Scientist: The binder covers a patch of helices, strands and loops on an Arf-GAP domain-containing protein from Mesangiospermae, possibly a single domain of it.

The target is: MNEKANVSKELNAKHKKILEGLLKLPENKECADCKAKGPRWASVNLGIFICMQCSGIHRSLGVHISKVRSATLDTWLPEQVAFIQHMGNEKANNYWEAELPPNYDRVGIENFIRAKYVS

The starting minibinder, of 92 residues, is: PRLSPAEKERLGRRLARKVRRRLDELSEEARELARDYLNGYAAGDSYYDFYHDVIDLLDGVTEEEFEAMSDDEAVDAILRAFERAVEEMERQ

A model of the two together, with the target as the first chain:
């Protein structure tokens, strides 16, 4: 069953306005993982905004770890929008980056992402 | 579904390539949006996901209807979906 078929055009428009507003918050202006400016992708179950390159790595982790959606084009389920409204990059990273060593090298971004979310 | 996962991946990859070759036909804003979208799937080599996700962009198109399209019809519909997305953003 396609759960997105239950999201009306009106609700989707409201969701896209909400997501646009979230992307303007200071904590969400940089990718949660590599800090690249202007992320337009998201992991809807981790509640983070990520850049295109990191989104590709997240897809390789599997949907049980990270479920990737476009923050600008894709239709989101209401619970996904609600979750990222409550989470965001700052709150998520207070949790996920709490266990990483200081100065861990983000240049090897695939290794960084795996260490961060897959333990 | 009539297509296997491998066939869906191959079709998704083929359509993404054809869409990318025709990005010039889009307005500048739609082109940037489309390029970012396509690059997200290329970055993860995720063309099975692209197949399913792009159908959702076509607004009211079922998987059966999509599978009945020629490549040209599908690419046209995908390009129109990118342009429509820009138009909707401008109205918000």
């Amino acid at each position: 069953m396609n759960e997105k078929a239950n999201v009306s055009k009106e609700l989707n428009a409201k969701h896209k306005k909400i997501l646009e507003g979230l992307l303007k918050l200071p904590e969400n202006k940089e990718c949660a993982d590599c800090k690249a400016k202007g992320p337009r992708w998201a992991s809807v179950n981790l509640g983070i905004f990520i850049c295109m390159q990191c989104s590709g790595i997240h897809r390789s982790l599997g949907v049980h770890i990270s479920k990737v959606r476009s923050a600008t084009l894709d239709t989101w389920l209401p619970e996904q929008v609600a979750f990222i409204q409550h989470m965001g990059n700052e709150k998520a990273n207070n949790y996920w980056e709490a266990e990483l060593p200081p100065n861990y090298d983000r240049v090897g971004i695939e290794n960084f992402i795996r260490a961060k979310y897959v333990s | 579904p009539r297509l296997s996962p491998a066939e869906k991946e191959r079709l998704g990859r083929r359509l993404a390539r054809k869409v990318r070759r025709r990005l010039d036909e889009l307005s500048e804003e739609a082109r940037e949006l489309a390029r970012d979208y396509l690059n997200g799937y290329a970055a993860g080599d995720s063309y099975y996901d692209f197949y399913h996700d792009v159908i959702d962009l076509l607004d009211g198109v079922t998987e059966e209807e999509f599978e009945a399209m020629s490549d040209d019809e599908a690419v046209d519909a995908i390009l129109r979906a990118f342009e429509r997305a820009v138009e909707e953003m401008e109205r918000q």

Colleague: All structures, and all verdicts on binding, come from calculation rather than measurement. Each candidate makes replacements in the baseline, the best binder so far.

Scientist: What does D36E+L57K do?

Colleague: It is predicted to boost binding and becomes the baseline. Position 36 trades a hydrogen bond to target W41 for a salt bridge with target R40. Where leucine rested against target L73, K57 hydrogen-bonds to that residue's backbone and pairs with target D74. Charge matching probably helps, though this candidate cannot separate the replacements.

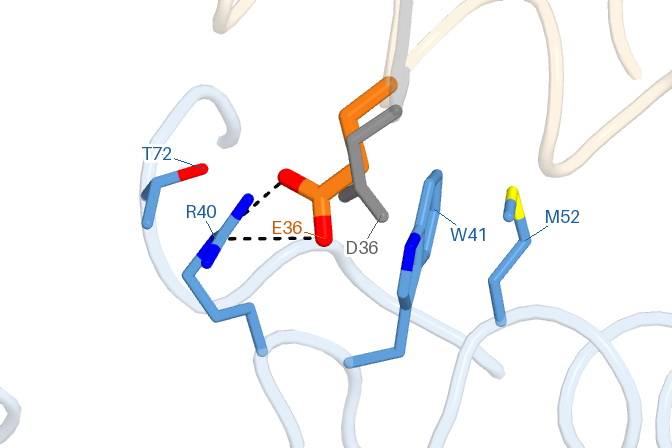
D36E, with the old side chain gray, the new orange, and target R40, W41, M52 and T72 blue. Throughout, dashed lines are the polar contacts of just the one model drawn; the discussion ignores those that don't recur across predictions.

Scientist: And N39W?

Colleague: Predicted affinity is much lower. Tryptophan keeps asparagine's contact with target M52 and reaches target Q53, but binder D49 loses its salt bridge to target R59. The bulk may disturb the surrounding fit.

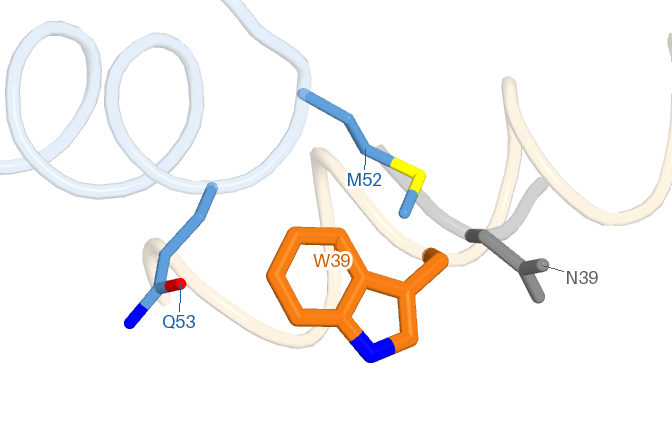
N39W beside target M52 and Q53.

Scientist: What about Y41K?

Colleague: The modelled interaction gets far weaker. Tyrosine lies against target R59 and hydrogen-bonds to it. Lysine, in a shifted pose, pairs with target D74 but approaches target R59 and R69, which probably repel it.

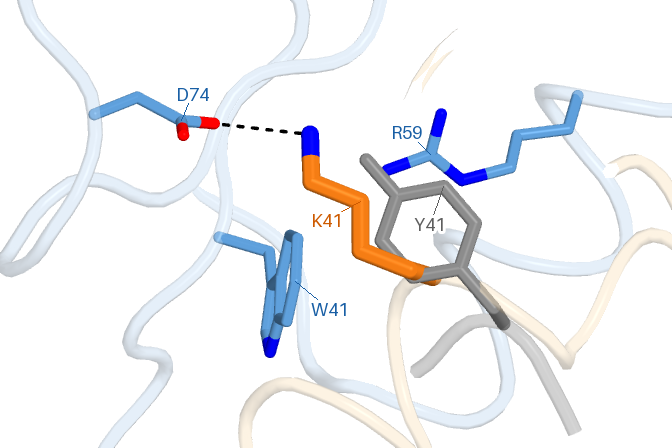
Y41K with target W41, R59 and D74.

Scientist: How does E36V+G40L fare?

Colleague: The calculation strongly disfavors it, finding no reliable binding arrangement. Valine cannot keep the salt bridge to target R40, and leucine may not fit where glycine skims target W41, M52, S55 and G56. Either could be responsible.

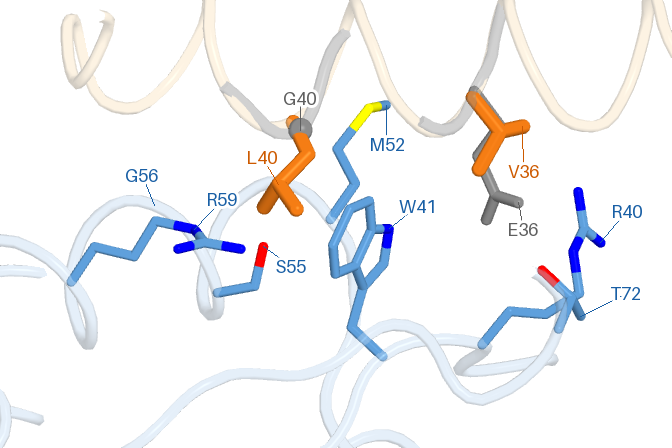
E36V+G40L laid onto the baseline pose, near target R40, W41, M52, S55 and G56.

Scientist: And A34I?

Colleague: It is predicted to bind more tightly, so the baseline now carries A34I+D36E+L57K. Both side chains only graze target L73. Binder M89 gains contact with target T72, while binder L33 and F82 lose theirs with target L73, and binder E36 eases off target R40. These contacts don't explain the gain.

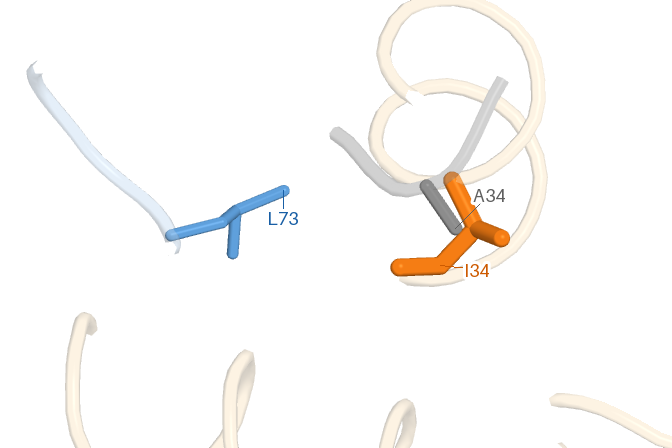
A34I beside target L73.

Scientist: What comes of F66L+D76S?

Colleague: Predicted affinity is essentially unchanged, and the baseline stays. Neither position touches the target consistently, before or after.

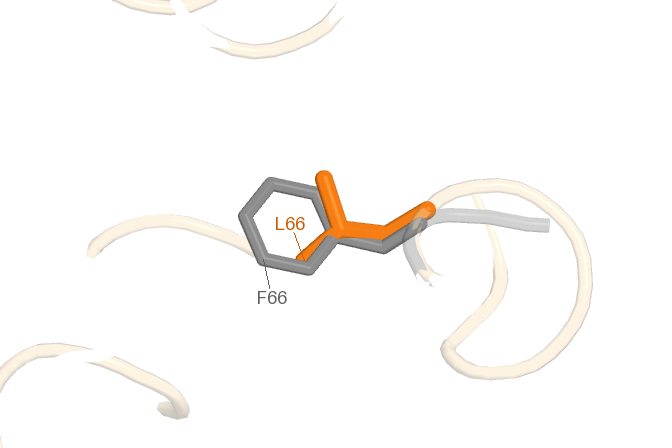
F66L, with no target residue near enough to draw.

Scientist: And E36L+Y37D?

Colleague: It is heavily disfavored by the calculation, with no dependable pose. Binder E36 makes only glancing contacts, but binder Y37 nestles against target W41, S70, L73 and D74, hydrogen-bonding to the last. Swapping that ring for an acid beside an acid is plausibly costly, though its share isn't isolated.

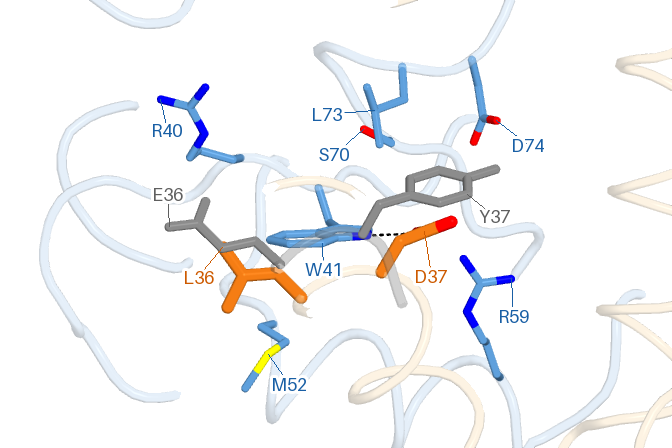
E36L+Y37D among target R40, W41, S70, L73 and D74.

Scientist: What about Y41H+Q92W?

Colleague: It is predicted to diminish binding. Histidine merely brushes target R59, losing tyrosine's hydrogen bond, and binder D53 loses its bridge to that arginine. Tryptophan keeps glutamine's contacts with target K16 and K17 and adds target E20. The losses may outweigh the gains.

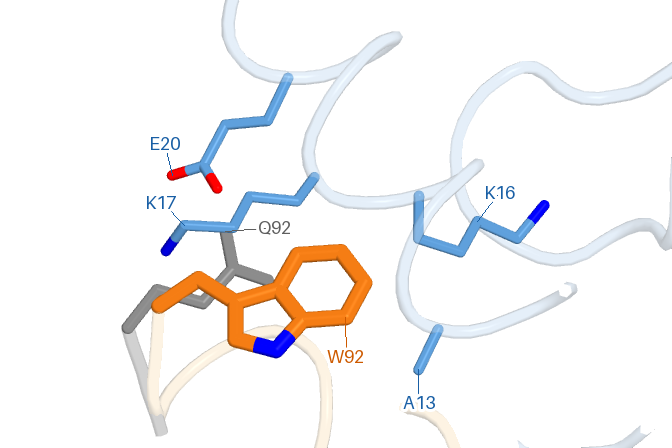
Q92W near target A13, K16, K17 and E20, with the old binder laid onto the new pose.

Scientist: How about K57E?

Colleague: Predicted affinity is far lower. Glutamate finds target K4 and T75, but gives up lysine's bond to the target L73 backbone and faces target D74 with a like charge. Attraction there probably turns into repulsion.

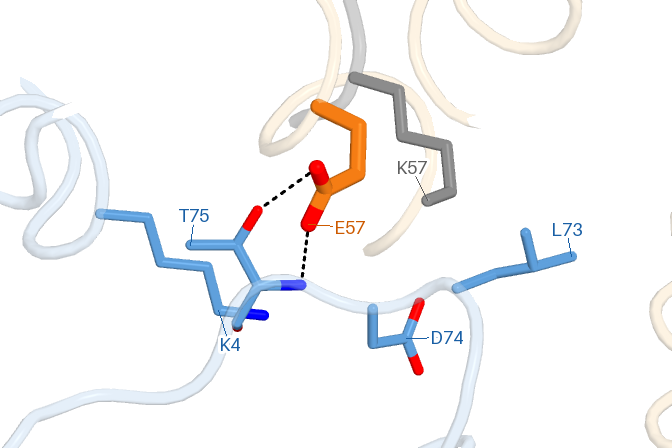
K57E with target K4, L73, D74 and T75.

Scientist: What does Y37F do?

Colleague: The modelled interaction gets weaker. The ring still meets target W41, S70 and L73, but the hydrogen bond to target D74 disappears. Since only the hydroxyl is removed, that bond appears to matter.

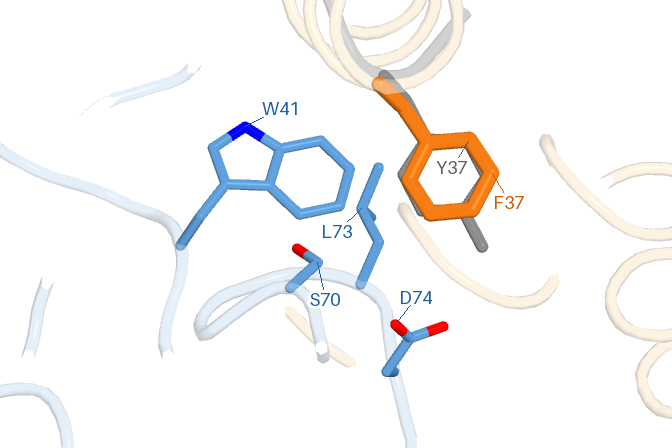
Y37F beside target W41, S70, L73 and D74.

Scientist: And K57L?

Colleague: It is predicted to bind much more weakly. The original leucine hardly reaches target L73 and forms neither of lysine's polar links, while binder Y41 loses its hydrogen bond to target R59. This reversal isolates the lysine's value in the baseline.

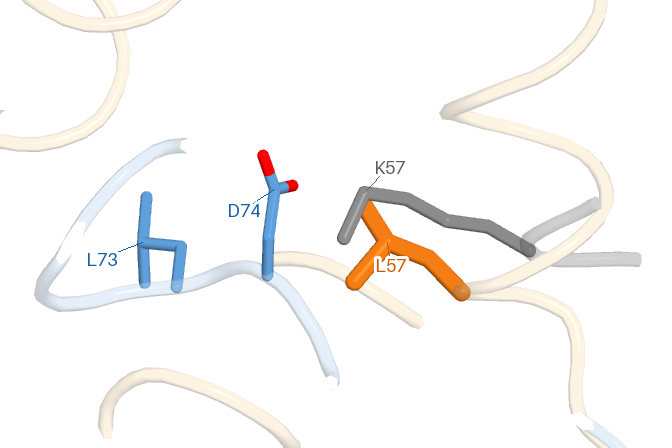
K57L near target L73 and D74.

Scientist: What happens with Y37F+D53F?

Colleague: Predicted affinity is much lower. Besides the missing hydroxyl at 37, position 53 exchanges salt bridges with target R59 and R69 for contact with target L73 and D74. Binder Y41 also loses its hydrogen bond, and binder K57 its salt bridge. The drop exceeds that of Y37F alone, suggesting the aspartate contributes.

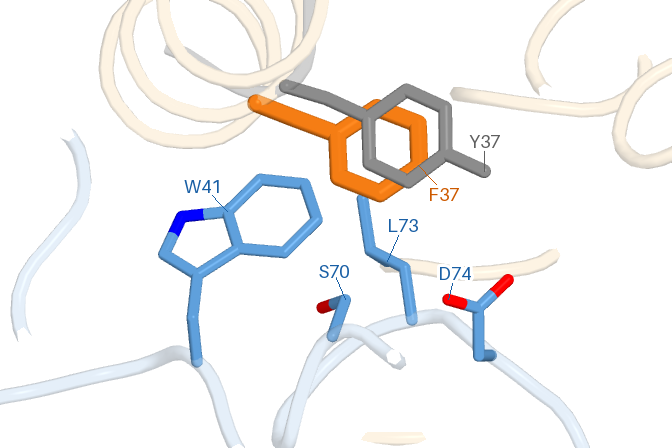
Y37F with target W41, S70, L73 and D74.

Scientist: And V86F?

Colleague: The modelled interaction holds about steady, so the baseline remains. Either side chain only skims target L73, and a new hydrogen bond from binder E88 to target N12 brings no evident benefit.

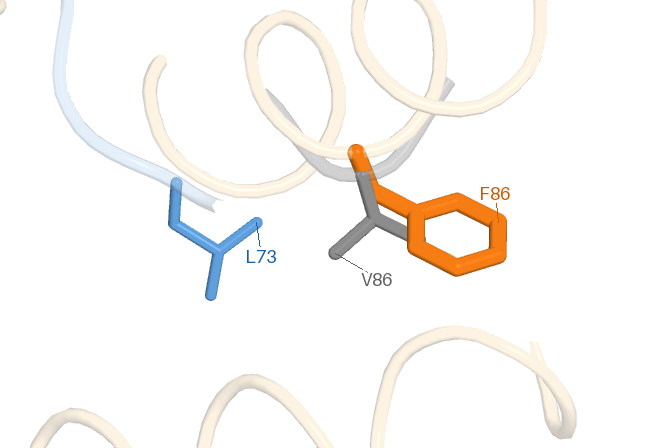
V86F beside target L73.

Scientist: How does E36L+Y37M fare?

Colleague: The calculation strongly disfavors it and cannot place the binder with confidence. Methionine lacks tyrosine's ring and its hydroxyl for target D74, so hydrophobicity alone may not suffice. However, E36L is never tested alone and could share the blame.

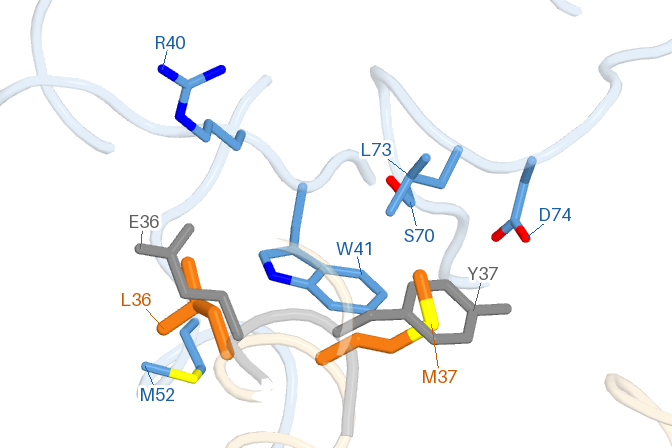
E36L+Y37M laid onto the baseline pose, near target R40, W41, S70, L73 and D74.

Scientist: What about A43Y+D53Y?

Colleague: It is predicted to diminish binding sharply. Binder Y43 settles against target M52 and Q53, which alanine scarcely reaches. Binder Y53 hydrogen-bonds to target R69 but forfeits the salt bridges to it and target R59. Lost charge, added bulk or both may be at fault.

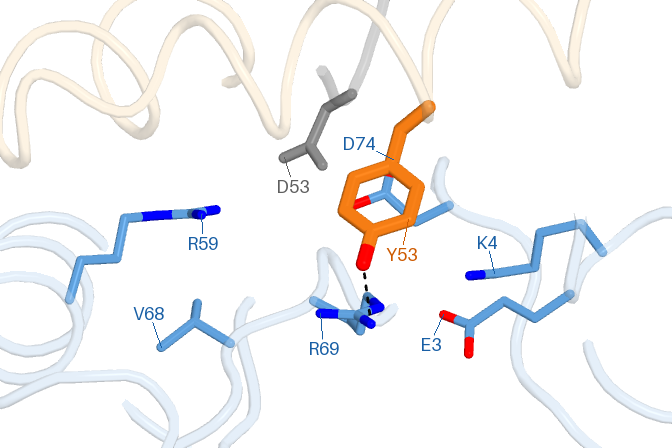
D53Y among target K4, R59, R69 and D74.

Scientist: And Y37F+Y41D?

Colleague: It is strongly disfavored by the calculation, and no trustworthy pose emerges. The tyrosines that hydrogen-bond to target D74 and R59 are both gone. An acid at 41 might seem suited to arginine, but apparently cannot compensate here.

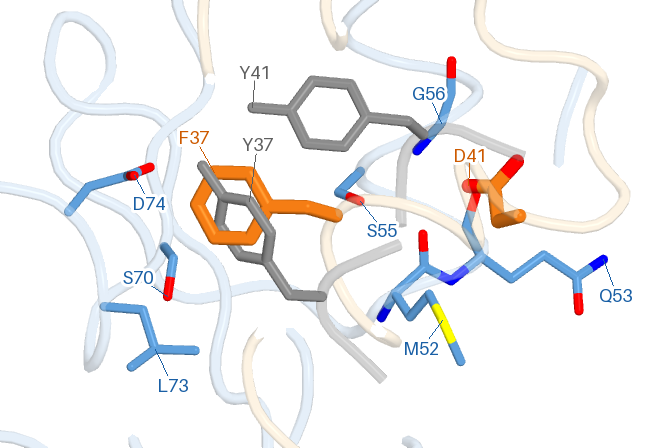
Y37F+Y41D laid onto the baseline pose, near target M52, S55, S70, L73 and D74.

Scientist: What does S46D do?

Colleague: It is predicted to bind more weakly. Serine in this binder loop already touches target R59. Aspartate adds a salt bridge there, but binder D53 loses its own, so the acids may compete for one arginine.

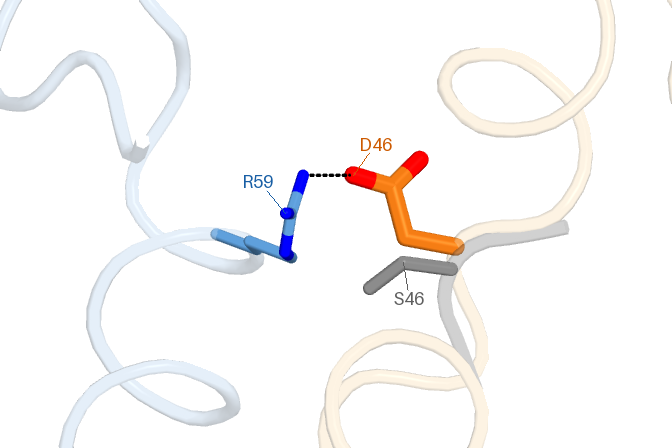
S46D beside target R59.

Scientist: Which design is best overall?

Colleague: A34I+D36E+L57K, with predicted affinity far higher than at the start and a confidently modelled interface. Its sequence is: PRLSPAEKERLGRRLARKVRRRLDELSEEARELIREYLNGYAAGDSYYDFYHDVIDKLDGVTEEEFEAMSDDEAVDAILRAFERAVEEMERQ

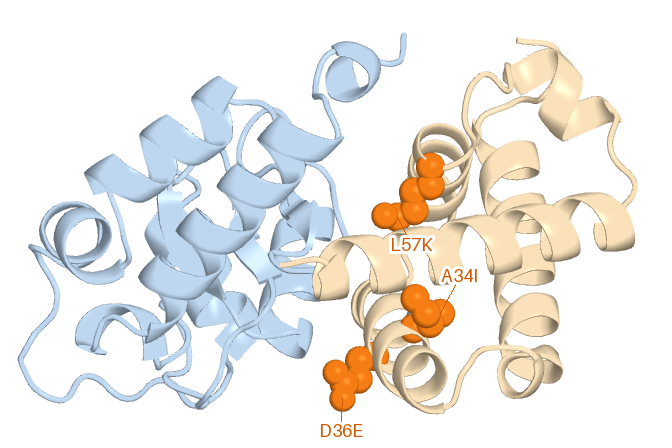
The whole final complex, target pale blue and binder pale orange, with side chains that differ from the start as orange spheres.

Scientist: So what does this target want from a binder?

Colleague: The predictions favor two tyrosines on the binder's second helix: Y37, with its ring against target W41, S70 and L73 and its hydroxyl on target D74, and Y41, against target R59. On the third helix they favor lysine at 57 for target D74 and the L73 backbone, and aspartate at 53 for target R59 and R69, with binder D49 also bridging to target R59. Isoleucine at 34 is favored for unclear reasons.

They argue for keeping 39 small, and possibly 40 and 43, which change only alongside other positions. They disfavor replacing either tyrosine, placing like charges near target R59 or D74, adding an acid at 46, and trading salt bridges for bulky rings.